# Recognizing the helices and loops of SdhE

This site on SdhE, an FAD assembly factor from Alphaproteobacteria, mixes acidic, basic and hydrophobic side chains along helices and loops. A binder must cover the nonpolar surface while compensating any polar group it takes out of water.

The target sequence is: MTQAETQPDAAETRLKRLRFRAWHRGIKEMDIILGSFADKELAGLGADDLDRFEALLEVPDTQLYNWVSGREPVEDAHDHDLFRRICAFEDLSSRI

The starting nanobody is: EVQLVESGGGLVQPGGSLTLSCAASGFIFRYAIMAWYRQAPGKKRELVAGILGEGGIVYMDSVKGRFTISRDNAKNSVYLQMNSLRAEDTAVYYCMTRRVIDDLLKAVWGQGTLVTVSS

Backbone model:
């Protein structure tokens, strides 16, 4: 079946799904950090970075928070440029 | 009290170089995530480069190959070496770290240092 250009393609559907998951993790601070990053940056990521972002969404919120806050070093599997961007990303002050 | 103090900004011609410094105090610097942001007139503040406590580094694409972030844990300082400067690099540059304040993970910012690249 050929899809019309106005229908969501697989990439657009994936971005919407990842954005939704980032905002609905369970710990408010992680929702804001990951959700804000997804809103601003996700559409500009290449396929490898989207895979990395999706893998990060599978990490339990408390562990991800410990990594992002610097309380614990990130595990090797997630120590990549995308994770480092998330750690350094700040959008909270721009909302005020 | 957490403080971040930027210095090293100034006026430079296109193609020139500057080194920015950020002196930090009031927290355990060795483990802190540190970043440089910039804000050009009429634009939103944007990430330039970040460095993790264990040394992992990230750059935005527009500055890769031209800018170098580094940290000196003995001096509680982070640096931004800026080479091959362009007019679009003109901005106020801010040092930033993340701290837990009142159970929230908040950004703490320095006052900023102005970099002007003019032909």
């Amino acid at each position: 079946m050929t899809q019309a250009e106005t229908q969501p393609d697989a990439a657009e559907t994936r971005l919407k799904r990842l954005r939704f998951r980032a905002w609905h993790r369970g710990i408010k601070e992680m929702d804001i950090i990951l959700g804000s990053f997804a809103d601003k940056e996700l559409a500009g990521l290449g396929a490898d970075d989207l895979d990395r972002f999706e893998a990060l969404l599978e990490v339990p919120d408390t562990q991800l928070y410990n990594w992002v806050s610097g309380r614990e070093p990130v595990e090797d599997a997630h120590d990549h440029d995308l994770f480092r961007r998330i750690c350094a990303f700040e959008d909270l002050s721009s909302r005020i | 009290e957490v403080q971040l103090v930027e210095s090293g900004g100034g006026l430079v011609q296109p193609g020139g170089s500057l080194t920015l410094s950020c002196a930090a105090s009031g927290f355990i610097f060795r483990y802190a995530i540190m970043a440089w942001y910039r804000q050009a007139p009429g634009k939103k503040r944007e990430l330039v480069a970040g460095i993790l406590g264990e040394g992992g580094i990230v750059y935005m694409d527009s500055v890769k190959g031209r800018f170098t972030i580094s940290r000196d844990n003995a001096k509680n300082s982070v640096y931004l070496q800026m080479n091959s400067l362009r007019a679009e690099d003109t901005a106020v540059y801010y040092c930033m770290t993340r701290r837990v304040i009142d159970d929230l993970l908040k950004a703490v910012w320095g006052q900023g240092t102005l970099v002007t690249v003019s032909s």

All structures and outcomes here come from prediction rather than measurement. Numbering is sequential along each chain, without an antibody scheme. Swapped residues belong to the binder and their contact partners to the target. Each round starts from the baseline, the best design so far.

## CDR3 and CDR2

Round 1 combines L104R and L105A in CDR3. Leu104 grazes target Glu29, while Leu105 rests against Tyr65 and Ser69. Predicted binding by this variant trails that of the baseline. No reliable pose emerges, but alanine may be too short to replace leucine against the aromatic ring.

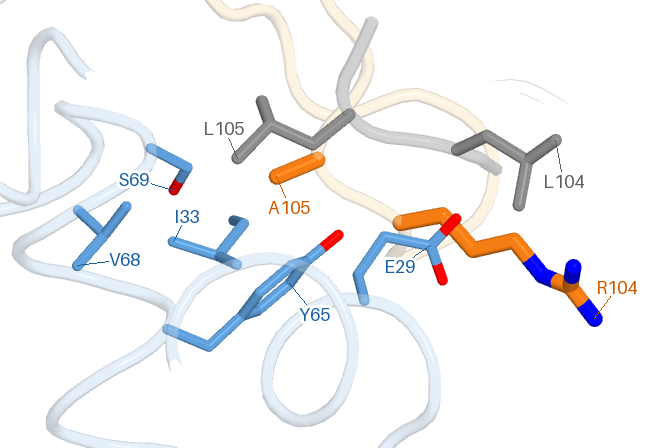
L105A and L104R near target Glu29, Tyr65 and Ser69, with old side chains gray, new ones orange and target residues blue. The close-ups each come from a single predicted structure, whose polar contacts are dashed; the text counts only contacts that most of the models share.

Round 2 pairs V58I with R98Q. Val58 in CDR2 lies against Arg84 and Arg85. Arg98 in CDR3 hydrogen-bonds to the backbone of Cys87 and Phe89 and forms a salt bridge with Glu90. Swap both in and the nanobody ends up a far weaker predicted binder, with no dependable placement. Glutamine lacks arginine's charge and reach, a likelier cause than isoleucine's extra carbon.

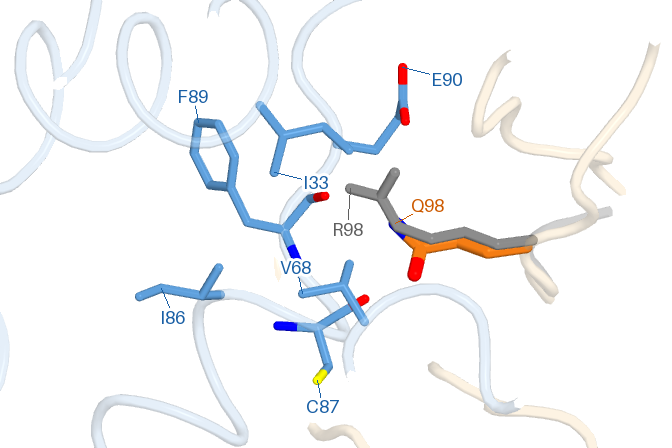
R98Q laid onto the baseline pose, beside target Cys87, Phe89 and Glu90.

Round 3 makes I57A and A107I. Ile57 hydrogen-bonds through its backbone to Arg84, and Ala107 touches Glu90. If we introduce both, we see much tighter predicted binding, and the variant becomes the baseline. Ala57 keeps the backbone bond, Ile107 still meets Glu90, and binder Tyr31 now settles against Gly70, Glu72 and Pro73. Shifting bulk may improve the overall seating, though neither swap is tested alone.

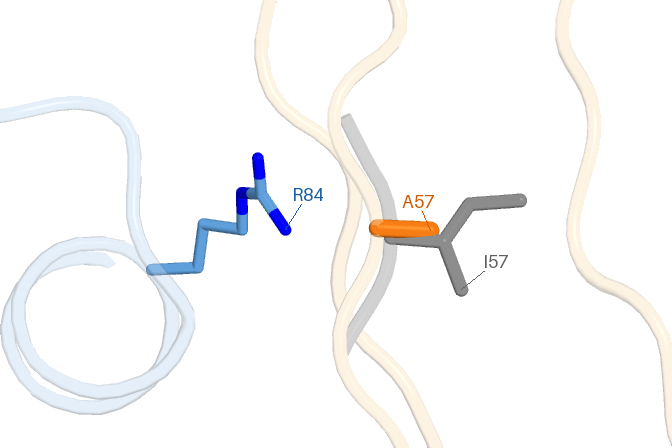
I57A beside target Arg84.

## CDR1 and its neighbors

Round 4 tests Y31R and V100Y. Tyr31 in CDR1 covers the target loop at Gly70, Glu72 and Pro73, and Val100 in CDR3 touches Tyr65. Relative to the baseline, the pair greatly weakens the modelled association. The pose is uncertain, but arginine may replace a flat ring poorly, or Tyr100 may crowd its surroundings.

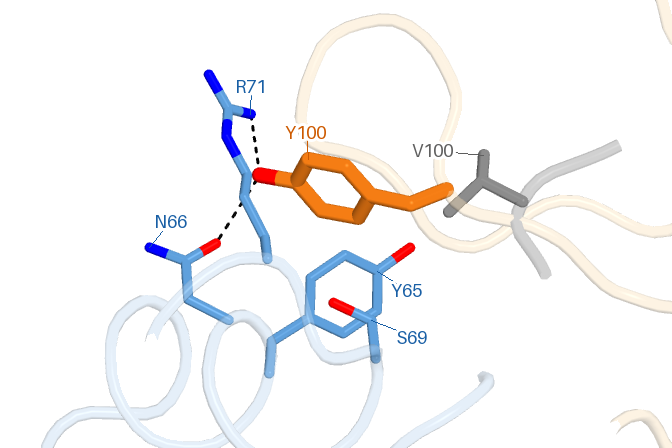
V100Y near target Tyr65, Ser69 and Arg71.

Round 5 brings Y31A and A32S, changing the same tyrosine and an alanine that only brushes Gly70. These swaps push predicted binding sharply downward and leave no trustworthy pose. Losing the ring's broad contact is a plausible cause, although serine may contribute.

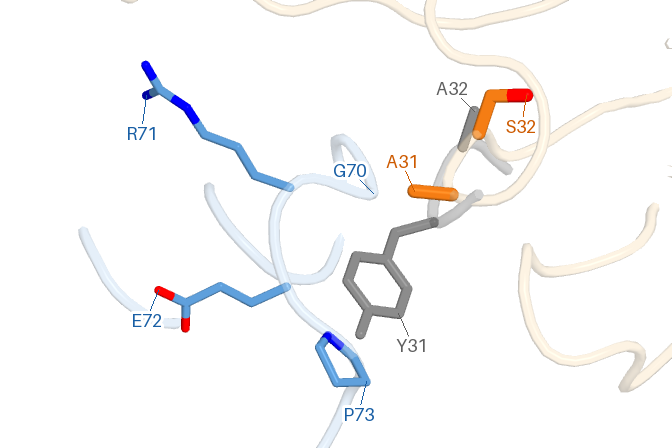
Y31A and A32S beside the target loop from Gly70 to Pro73.

Round 6 joins I33P in CDR1 to E54S in CDR2. Binder Ile33 contacts Cys87 and Ala88, and Glu54 lies against Pro73. Computed binding by the variant surpasses that of the baseline, and both swaps are kept. Pro33 meets Val68 and Cys87, Ser54 hydrogen-bonds to Asp79, and binder Ala35 takes over from Met96 against target Ala88. Replacing a carboxylate with a hydrogen-bond donor near an acid probably helps, as may proline's compact fit.

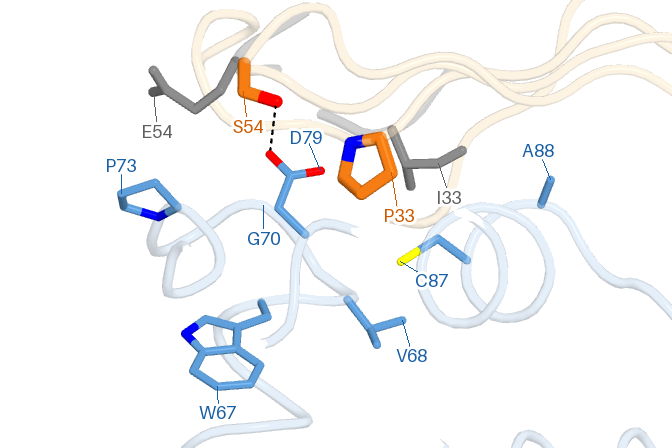
I33P and E54S among target Val68, Pro73, Asp79 and Cys87.

Round 7 tries Y31F and R99Y. Tyr31 still covers its loop, while Arg99 in CDR3 hydrogen-bonds to the backbone of Ser69. Swap these in and the result is a weaker predicted binder. Phe31 retains only Gly70, and Tyr99 finds no steady partner. Binder Asp103 gains a salt bridge to Arg71, but binder Pro33, Ser54 and Ile107 lose Val68, Asp79 and Glu90, respectively. Such scattered losses suggest a shift in seating, which either swap could cause.

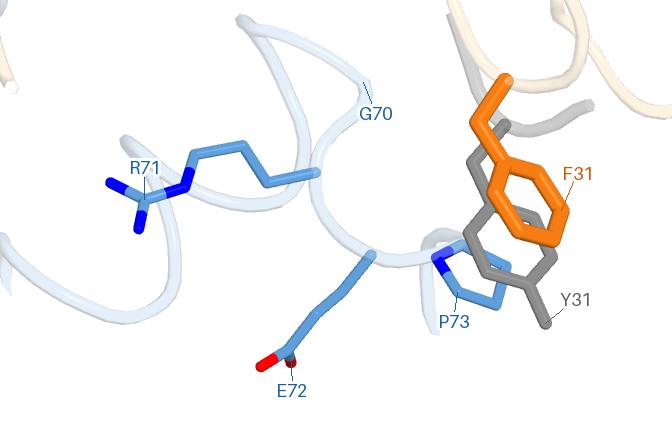
Y31F beside target Gly70, Glu72 and Pro73.

## Along the target from Asp79 to Glu90

Round 8 combines G56N and R98K. Gly56 in CDR2 skims Asp79 and Arg84. Arg98 touches target Ile33 in addition to making its backbone bonds and salt bridge. With both introduced, we see much looser predicted binding and no settled pose. Lysine preserves the charge but probably cannot reproduce the guanidinium group's array of hydrogen bonds. Asparagine may also fit badly where glycine sat.

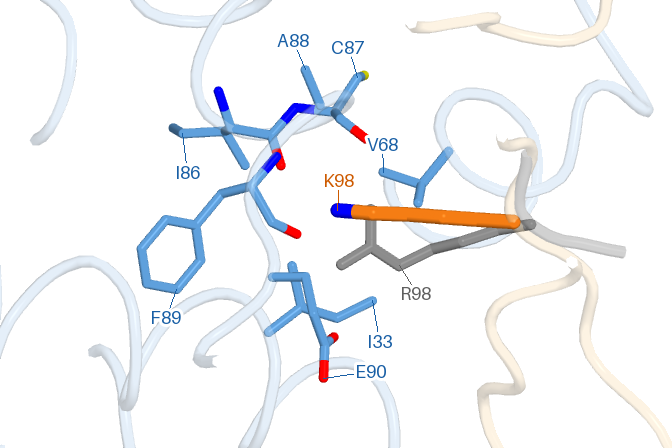
R98K laid onto the baseline pose, near target Ile33, Cys87, Phe89 and Glu90.

Round 9 makes V58L and R99S. Val58 lies against Asp81, Arg84 and Arg85, and Arg99 bonds to the Ser69 backbone. Relative to the baseline, the pair strengthens the predicted association and is carried forward. Leu58 keeps the same partners, Ser99 has no lasting contact, and binder Val100 loses its packing against Tyr65. Leucine may fit the helix better, but the contacts alone do not explain the gain.

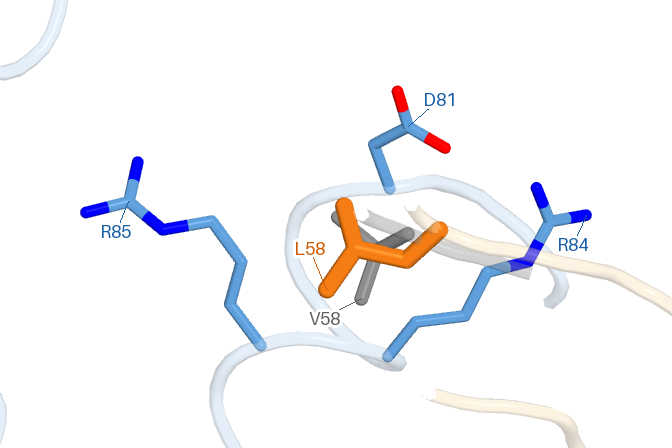
V58L beside target Asp81, Arg84 and Arg85.

Round 10 places S54N and G56Y in CDR2, where Ser54 bonds to Asp79 and Gly56 lightly touches Asp79 and Arg84. Together they push computed binding far downward. No convincing pose results, perhaps because this turn has little room for larger side chains.

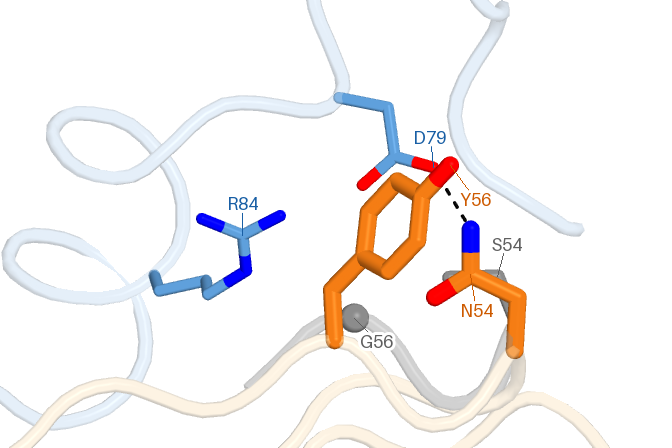
G56Y and S54N near target Asp79 and Arg84.

Round 11 pairs S54D with L104R, altering the serine bonded to Asp79 and the leucine that grazes Glu29. Predicted binding falls far behind that of the baseline, and the placement is unresolved. Repulsion between binder Asp54 and target Asp79 is plausible, though L104R, also present in round 1, may share the cost.

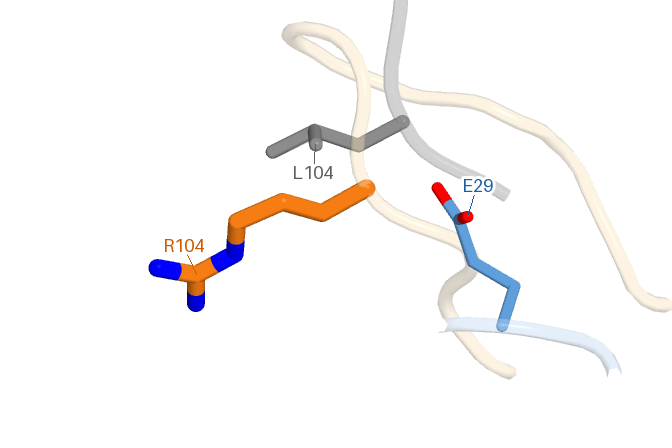
L104R laid onto the baseline pose, beside target Glu29.

## Packing across the three loops

Round 12 tests Y31H and I107S. Tyr31 covers Gly70, Glu72 and Pro73, while Ile107 rests on Glu90 and Leu92. Swap both in and the nanobody is expected to bind more weakly. His31 keeps the loop contacts, and Ser107 hydrogen-bonds to Glu90. Binder Tyr37 shifts its packing from Glu90 to Leu92, binder Arg45 also reaches Leu92, and Arg98 regains a salt bridge to Glu90. The new polar contacts may not repay the cost of shedding water and losing nonpolar surface.

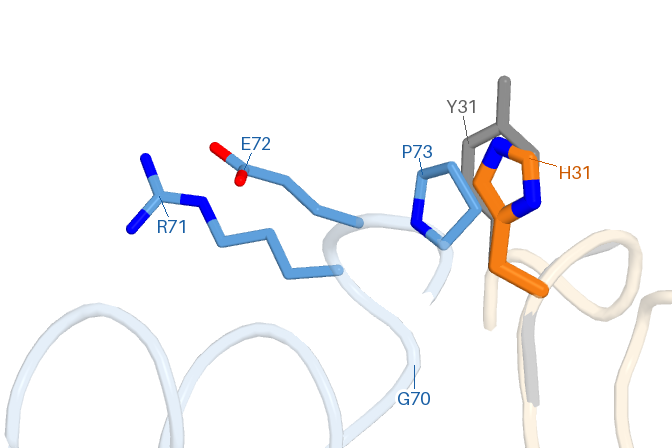
Y31H beside target Gly70, Glu72 and Pro73.

Round 13 brings A57E and L105N. Ala57 makes the backbone bond to Arg84, and Leu105 nestles against Glu29, Tyr65 and Ser69. If we introduce the pair, we see far looser modelled binding, without a reliable pose. Asparagine probably substitutes poorly for leucine's hydrocarbon, although the added charge at position 57 could also matter.

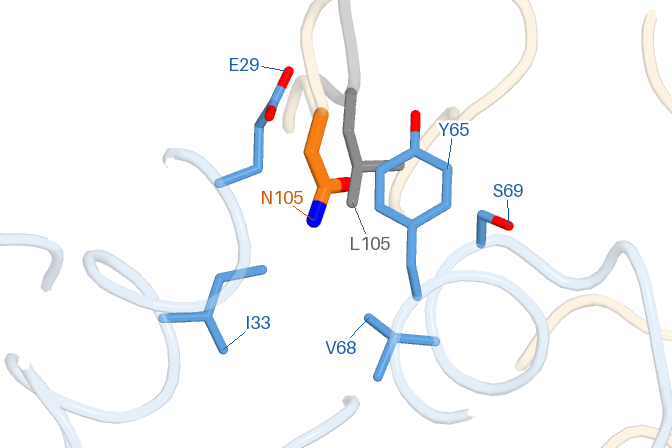
L105N laid onto the baseline pose, near target Glu29, Tyr65 and Ser69.

Round 14 combines L58W and L104D. Leu58 spans Asp81, Arg84 and Arg85, and Leu104 just reaches Glu29. Relative to the baseline, these swaps weaken the predicted association. Trp58 touches only Arg85, and Asp104 puts a negative charge near Glu29. Poorer fit and repulsion may both contribute.

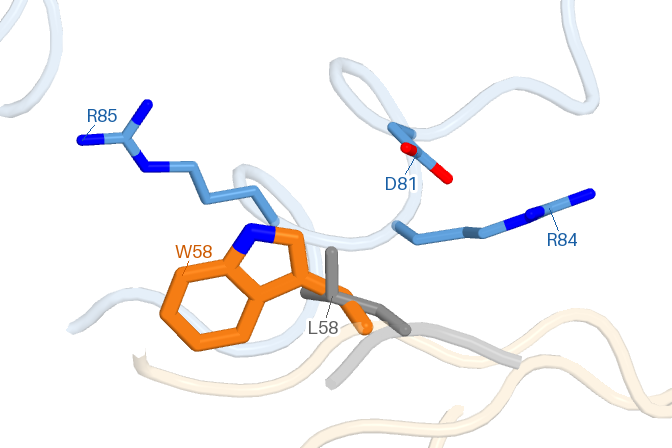
L58W beside target Asp81, Arg84 and Arg85.

Round 15 tries P33W and L105E. Pro33 contacts Val68 and Cys87, and Leu105 contacts Glu29, Tyr65 and Ser69. The pair drives predicted binding steeply downward. Trp33 leaves Val68 and lies against Arg84, Cys87 and Ala88. Glu105 keeps Tyr65 and Ser69, adding a backbone hydrogen bond to Tyr65, but loses Glu29. Elsewhere in the binder, Val100 gains Ser69 and Arg71, Arg98 trades target Ile33 for Val68, Leu52 loses Cys87, and Tyr37 loses its bond to the Glu90 backbone. The bulky indole may displace its neighbors, while glutamate may be repelled by Glu29.

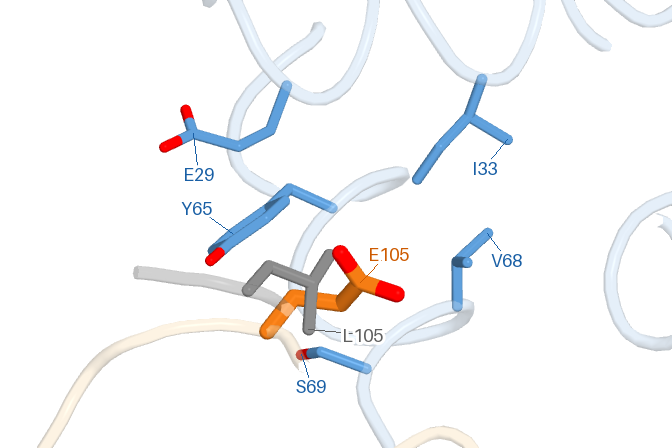
L105E near target Glu29, Tyr65 and Ser69.

Round 16 makes Y31I and V100D. Tyr31 lies on its loop, and Val100 only skirts Tyr65, Ser69 and Arg71. Computed binding by this variant trails the baseline by a wide margin, with no secure pose. A branched side chain may not cover the loop as a ring does, and aspartate may be costly to desolvate.

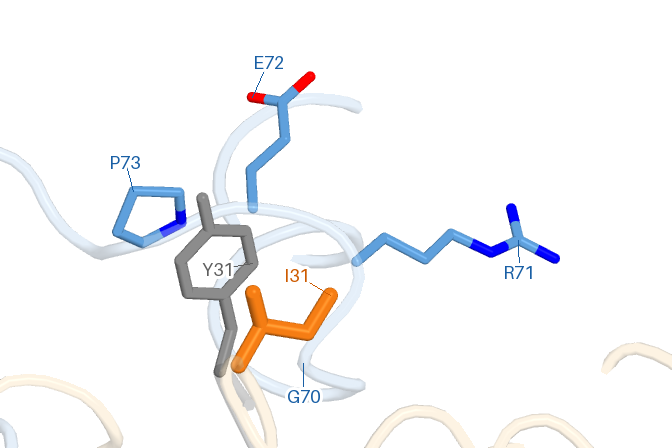
Y31I laid onto the baseline pose, beside target Gly70, Glu72 and Pro73.

## The interface as a whole

The best design is the round 9 variant, which carries I33P, E54S, I57A, V58L, R99S and A107I. It is predicted to bind far better than the start, through a confidently modelled interface.

Its sequence is: EVQLVESGGGLVQPGGSLTLSCAASGFIFRYAPMAWYRQAPGKKRELVAGILGSGGALYMDSVKGRFTISRDNAKNSVYLQMNSLRAEDTAVYYCMTRSVIDDLLKIVWGQGTLVTVSS

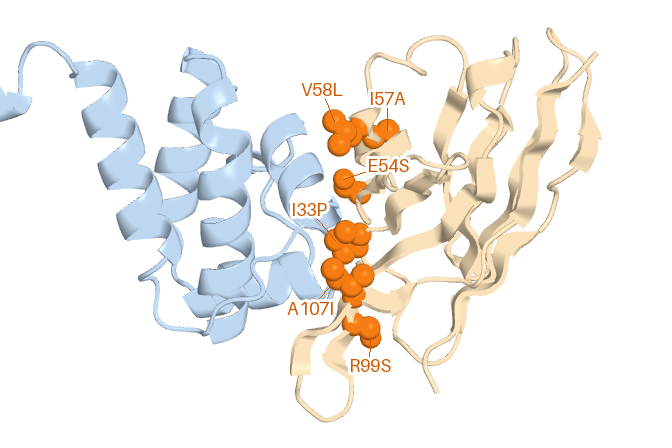
The final complex, with the target pale blue, the binder pale orange and side chains that differ from the start as orange spheres.

The predictions favor a binder that satisfies the target's backbone. Binder Arg98 hydrogen-bonds to the main chain of Ile86, Cys87 and Phe89, and framework Tyr37 to that of Ala88 and Glu90. Binder Leu47, Leu52 and Trp109 pack along the same stretch, although they, like Tyr37, are never varied.

Around this center, the favored binder has tyrosine at 31 over the target loop, compact proline at 33, a small neutral donor at 54 facing Asp79, and little bulk at 56 and 57. Aliphatic side chains at 58, 105 and 107 supply packing, even against charged residues.

Because all swaps come in pairs, these preferences remain inferences. The predictions argue against replacing binder Arg98 or Tyr31, putting large aromatics at 33, 56 or 58, making position 105 short or polar, and setting acids beside target Asp79 or Glu29.